# Fitting a helical minibinder to a corrinoid protein domain

The starting design is a 74-residue minibinder that lays its second and third helices against a helical face of its target, the B12-binding N-terminal domain of monomethylamine corrinoid protein 1 from Methanosarcina acetivorans.

Target sequence: MANQEIFDKLTNAIATQNVAGCAQLAQEALDAGISPLDIITKGLSPGMKIIGDKFEAAEVFLPQIMMSAKAMEAAMKVLTPELEKTKVEGE

Starting binder sequence: GLIERTEEAIEELEDEPEYAELIALARSYIARIERAEANGGEDEADEIGALEEILDFFLMILQLLVRRKRRRQQ

Modelled complex:
Amino acid sequence: MANQEIFDKLTNAIATQNVAGCAQLAQEALDAGISPLDIITKGLSPGMKIIGDKFEAAEVFLPQIMMSAKAMEAAMKVLTPELEKTKVEGE
Amino acid sequence: GLIERTEEAIEELEDEPEYAELIALARSYIARIERAEANGGEDEADEIGALEEILDFFLMILQLLVRRKRRRQQ
């Protein structure tokens, strides 16, 4: 499915510390009609799990964790206004 | 719960300045969850669940750092 491709790109952007790419992919997912909740749970969260598992295995260290967290935060800045729009409209 | 466990891990690490940015980010997700809980509404459970997946990640990292700190002190 096309949605799985963009989720995989988001996951990889998190796991590889691509801050600007992660924000761009989050906006692309919104433009494609994907819900902010799905973007978080299917794209961002799996990437955080990958980098966290690598940290536990001593394959990456705190600087990589912080950059992956910043990539996730950049995407969240794009997604948060969309979550708030849904609440305002009484969904 | 998840917030309580995260705050406990933060308390063990907050005296170490190298973790300050990580701790600040984890605290921001605690605040987002608390705000979503306070707002109420039928769709808040889905938003809270998504935010908790993110906080789970921070808790895992923080707990690994706590174990590393405890080993240094032994």

Binder helix 3 supplies most of the contact, with I54, F57, F58 and I61 covering a nonpolar stretch of the target that includes I40, M48, F55, I65 and M72. Alongside it, helix 2 forms salt bridges from binder E21 to target K70 and from binder R32 to target E73.

All the structures here are computed, and each outcome is a prediction drawn from the modelled interface, not a measurement. Every candidate is compared with the parent sequence, meaning the best design up to that point.

## The middle of helix 3

The swap E53T ranks worse than the starting design. Binder E53 lies against target T41 and hydrogen-bonds to target S45, whereas threonine only grazes S45. The shorter side chain probably cannot span the gap to this polar patch. A salt bridge between binder E47 and target K87 also disappears.

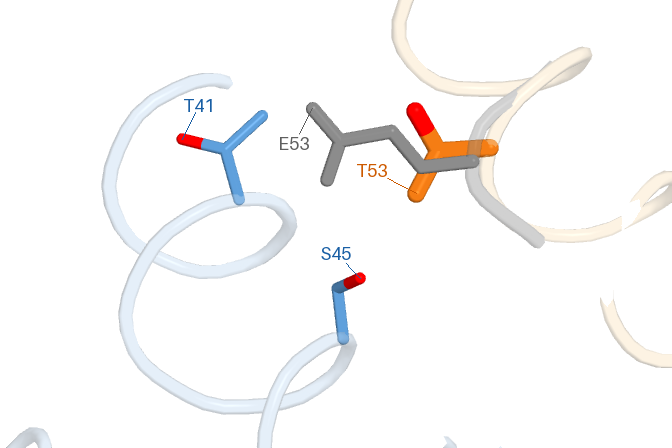
E53T beside target T41 and S45, with the old side chain in gray, the new one in orange and target residues in blue. Only one of the repeated predictions is pictured each time, with dashes for its possible hydrogen bonds; some don't hold up in repeat predictions, and the text doesn't count them.

Predicted affinity is also lower with I61V. Valine meets the same target residues as isoleucine, F55 and I65, so no lost partner explains the result. Being one carbon smaller, it may simply fill the space between them less snugly.

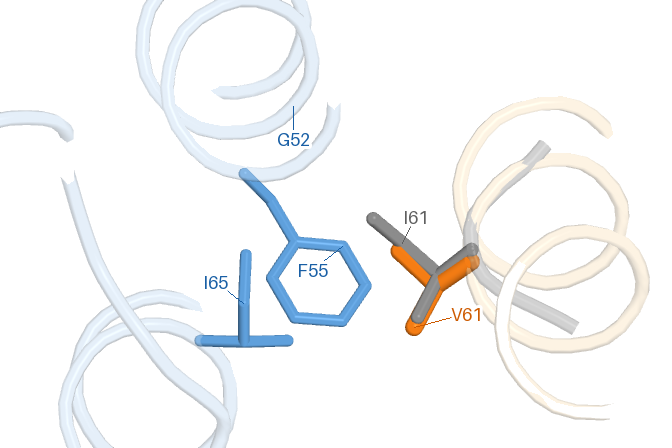
I61V with target G52, F55 and I65.

The F57E candidate ranks worse. The binder's phenylalanine rests on target M48 and I51, while glutamate keeps M48 but leaves I51 for S45 and K49. The hydrogen bond from binder E53 to target S45 goes too. A charged group is likely a poor substitute for an aromatic ring on this oily surface, even with a lysine nearby.

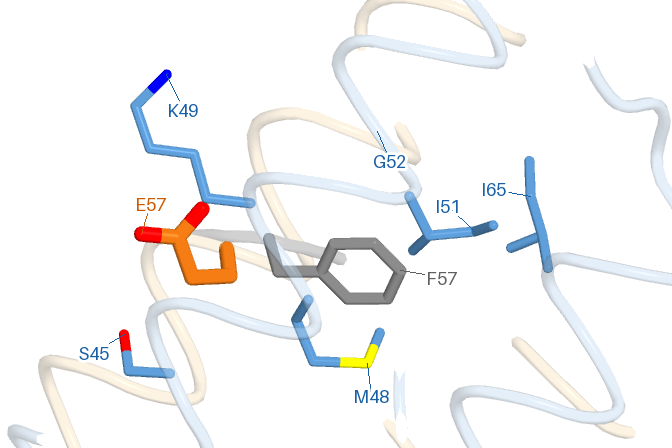
F57E among target S45, M48, K49, I51, G52 and I65.

With I54P, predicted affinity is far higher, and this candidate becomes the parent sequence. Isoleucine touches target I40, M72 and M76. Proline keeps the methionines, and binder E53 now reaches I40. Proline usually strains a helix because it cannot donate a backbone hydrogen bond, but here its compact ring, or a small bend, may help the helix settle against the target. The contacts alone do not account for so large a gain.

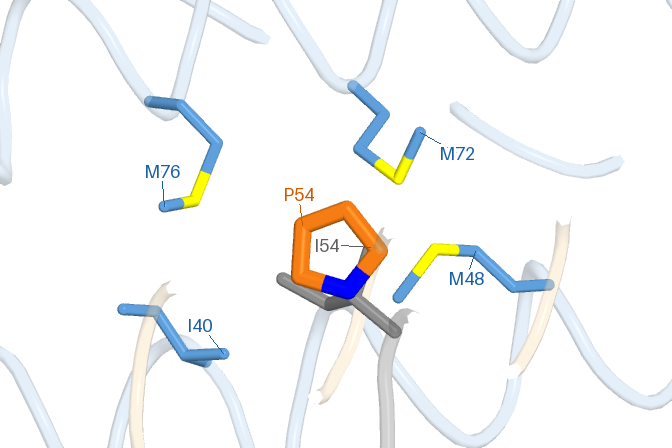
I54P with target I40, M48, M72 and M76.

## Around target M72, E73 and M76

On binder helix 2, R32H ranks far worse than the new parent sequence. Arginine forms a salt bridge with target E73, but histidine finds no lasting partner on the target. It is shorter and mostly uncharged at neutral pH, which suggests that this position needs reach, positive charge or both.

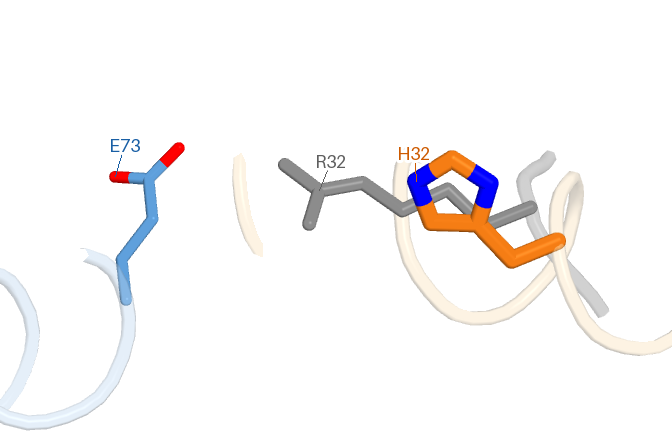
R32H opposite target E73.

Back on helix 3, P54W gives a much lower predicted affinity. Where proline nestles against target M72 and M76, the tryptophan candidate cannot be placed reliably on the target, so there are no new contacts to interpret. Crowding is a plausible cause, and would fit proline's advantage over the larger isoleucine.

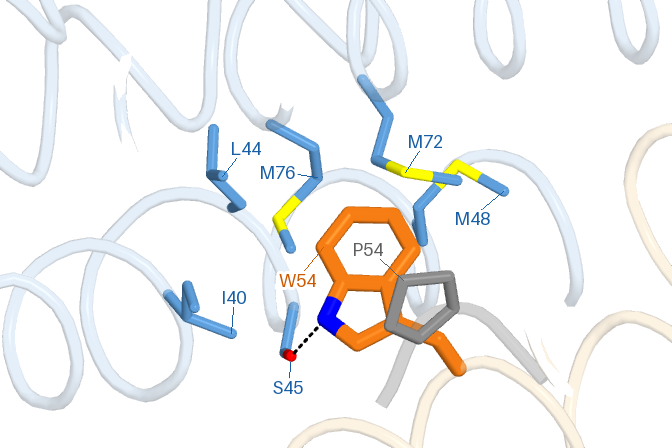
P54W with target I40, L44, S45, M48, M72 and M76.

## Either side of the helix 3 core

The next candidate combines G49Q, A50G and M60F, and it ranks better. Binder Q49 reaches target L37, where glycine had no stable contact. Binder A50 had been resting on target L83, and G50 only skims that residue and its neighbours L37, I40 and M76. Farther along, binder F60 keeps methionine's contact with target G52 and extends to E56.

Broader coverage at 49 and 60 could help, as could extra clearance at 50, but their shares cannot be separated. All three swaps pass into the parent sequence.

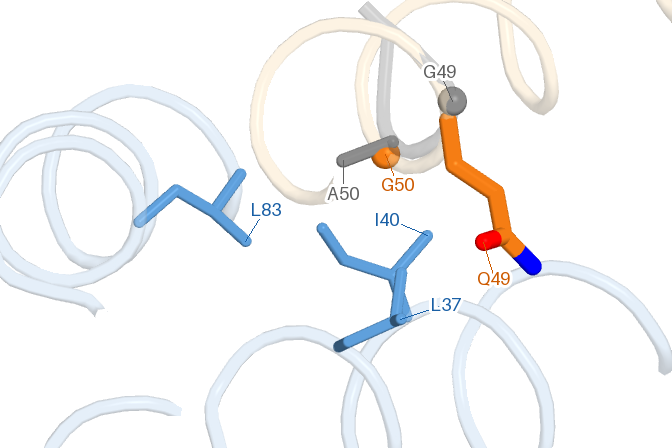
A50G and G49Q near target L37, I40 and L83.

L65I leaves predicted affinity about the same, and the parent sequence keeps its leucine. Both side chains lean on target F55, as seems reasonable for nonpolar residues of equal size. New salt bridges from binder E44 and E47 to target K87, and a hydrogen bond from binder R68 to the backbone of target E56, bring no net benefit.

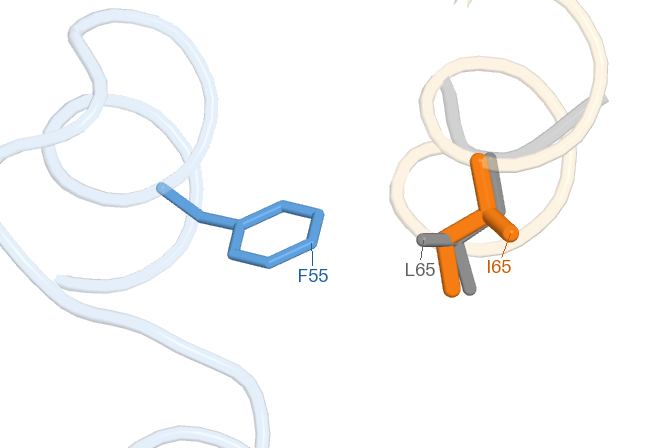
L65I next to target F55.

Made together, G50A, P54T and L64I rank worse. Binder A50 presses on target I40 and L83, T54 holds target M72 but lets go of M76, and I64 retains leucine's partners, target F55 and E56. Elsewhere, binder Y29, E53 and F57 lose touch with target M76, I40 and I65 respectively, although binder R67 gains a salt bridge to target E56. The helix may be seated differently, but no single swap can take the blame.

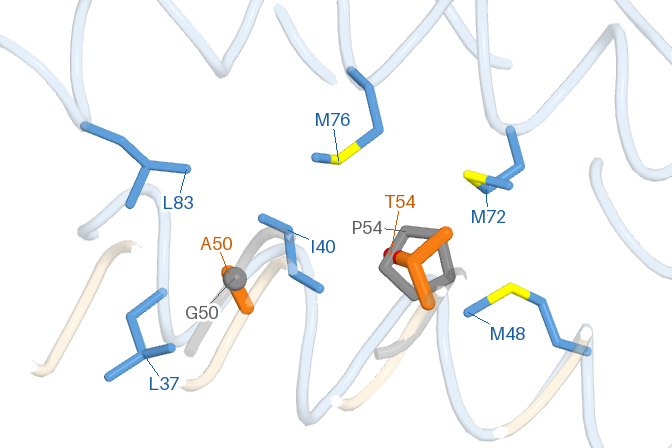
G50A and P54T with target L37, I40, M48, M72, M76 and L83.

Predicted affinity is far lower for G50S alone. Serine makes firmer contact with target L83 than glycine does, yet distant packing is lost: binder Y19 with target L62, binder E21 with target M66, and binder F57 with target I65. New contacts with target E73 and K87 do not compensate. Even a small side chain may act as a wedge here, and a hydroxyl is probably ill suited to such nonpolar surroundings.

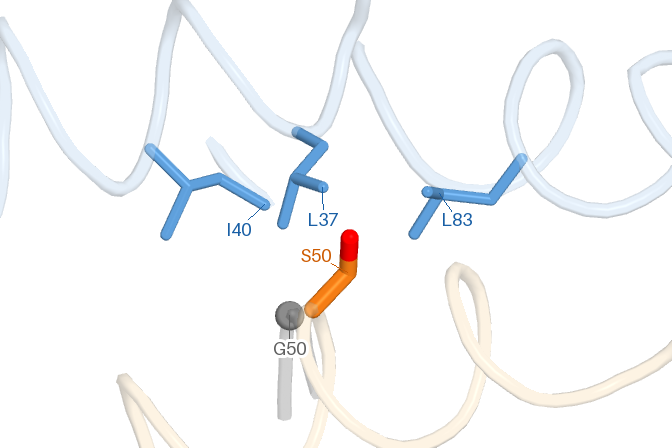
G50S facing target L37, I40 and L83.

## The two ends of the interface

L65Y ranks far worse. Tyrosine preserves leucine's contact with target F55 and adds target L62, but binder Y19 loses L62 and binder F57 loses target I65. Since isoleucine is tolerated at this binder position, the likely trouble is tyrosine's larger, polar-tipped ring disturbing the packing around it.

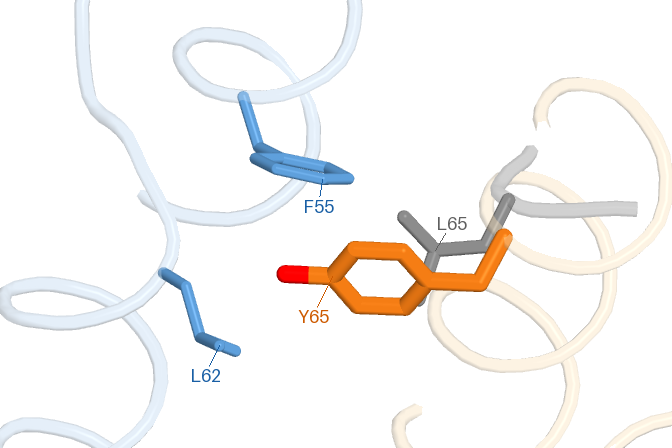
L65Y with target F55 and L62.

At the opposite end of helix 3, E47L yields a slightly higher predicted affinity and joins the parent sequence. Binder E47 sits against target E84, putting negative charges close together. Leucine still touches E84 and also meets target L83. The modest gain plausibly comes from relieving repulsion while adding some hydrophobic contact.

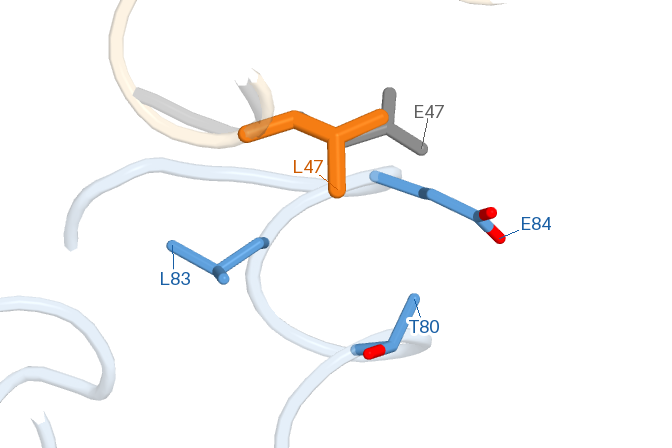
E47L beside target T80, L83 and E84.

A candidate carrying Y19N, L47V and F60E ranks worse. Binder N19 only brushes target L62, on which tyrosine rested, while V47 keeps leucine's contacts with target L83 and E84. Binder E60 gives up phenylalanine's packing against target G52 and E56 and brings a negative charge close to target D53 and E56. That repulsion is a reasonable suspect, though this candidate cannot single it out.

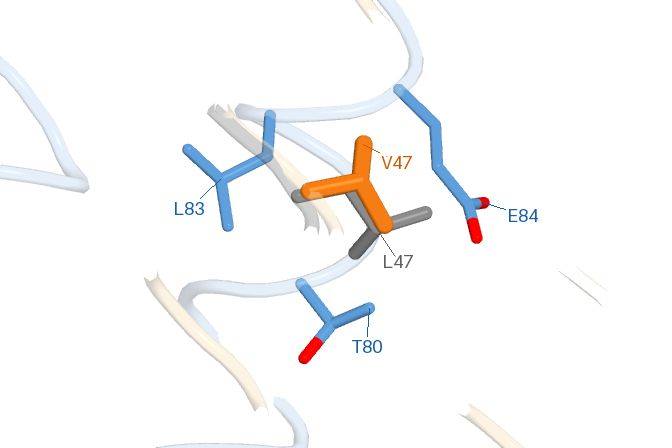
L47V beside target T80, L83 and E84.

By itself, Y19N ranks about level with the parent sequence and is not carried forward. Contact with target L62 fades again, and binder D46 comes up against the like-charged target E91, with little overall effect. The tyrosine therefore seems dispensable, which points to L47V, F60E or the combination as the source of the previous drop.

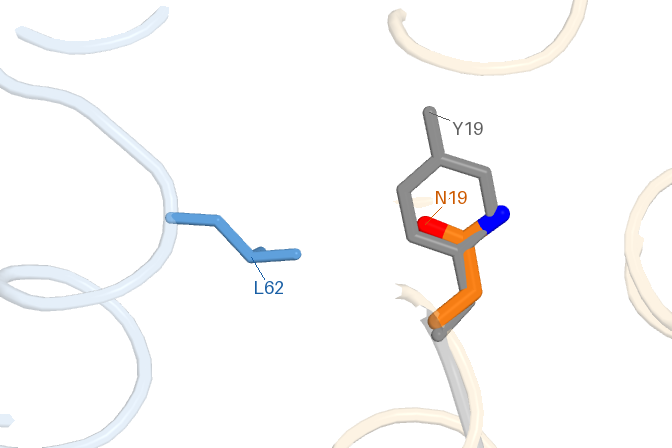
Y19N near target L62.

Predicted affinity is essentially unchanged by E44N, so glutamate stays. Binder E44 has no consistent contact with the target, and asparagine makes only a glancing one with target K87. The position probably lies too far out on the rim for this swap to matter.

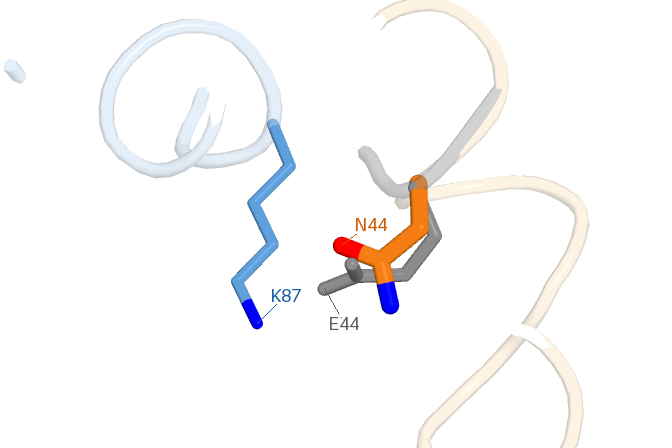
E44N near target K87.

## The interface as a whole

The best design overall is the E47L candidate, which also carries G49Q, A50G, I54P and M60F. It ranks far better than the starting design, and its interface is predicted with confidence.

Final binder sequence: GLIERTEEAIEELEDEPEYAELIALARSYIARIERAEANGGEDEADLIQGLEEPLDFFLFILQLLVRRKRRRQQ

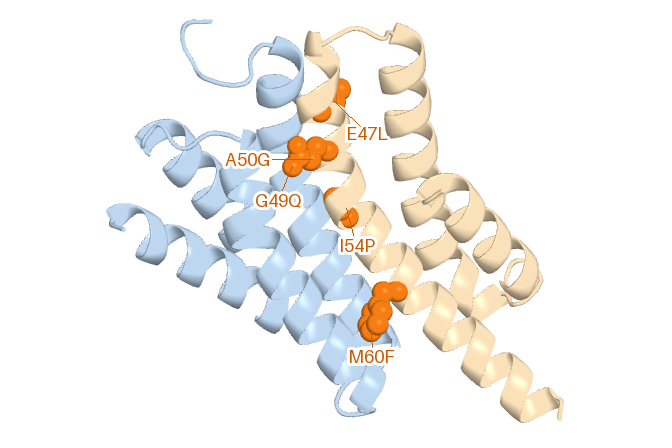
The whole final complex, with the target in pale blue, the binder in pale orange and side chains that differ from the start as orange spheres.

The predictions favor a binder whose third helix presents a close-fitting nonpolar face. Binder F57 covers target M48, I51 and I65, binder F58 meets target A69 and M72, and binder I61 sits against target F55 and I65. Beside these large residues, compact ones are preferred: proline at binder position 54 and glycine at 50. A medium-sized aliphatic side chain suits binder position 65, and leucine has a slight edge over glutamate at 47. Binder Q49 and F60 are supported only as part of a group with G50.

Around that core, the predictions favor polar side chains long enough to reach their partners, notably binder R32 for target E73 and binder E53 for target S45. Binder positions 19 and 44 both tolerate asparagine. The binder changes to avoid are shortening 32, 53 or 61, putting a bulky aromatic at 54 or 65, adding a hydroxyl at 50, and placing a negative charge at 57 or, less certainly, at 60 beside the target's acidic D53 and E56.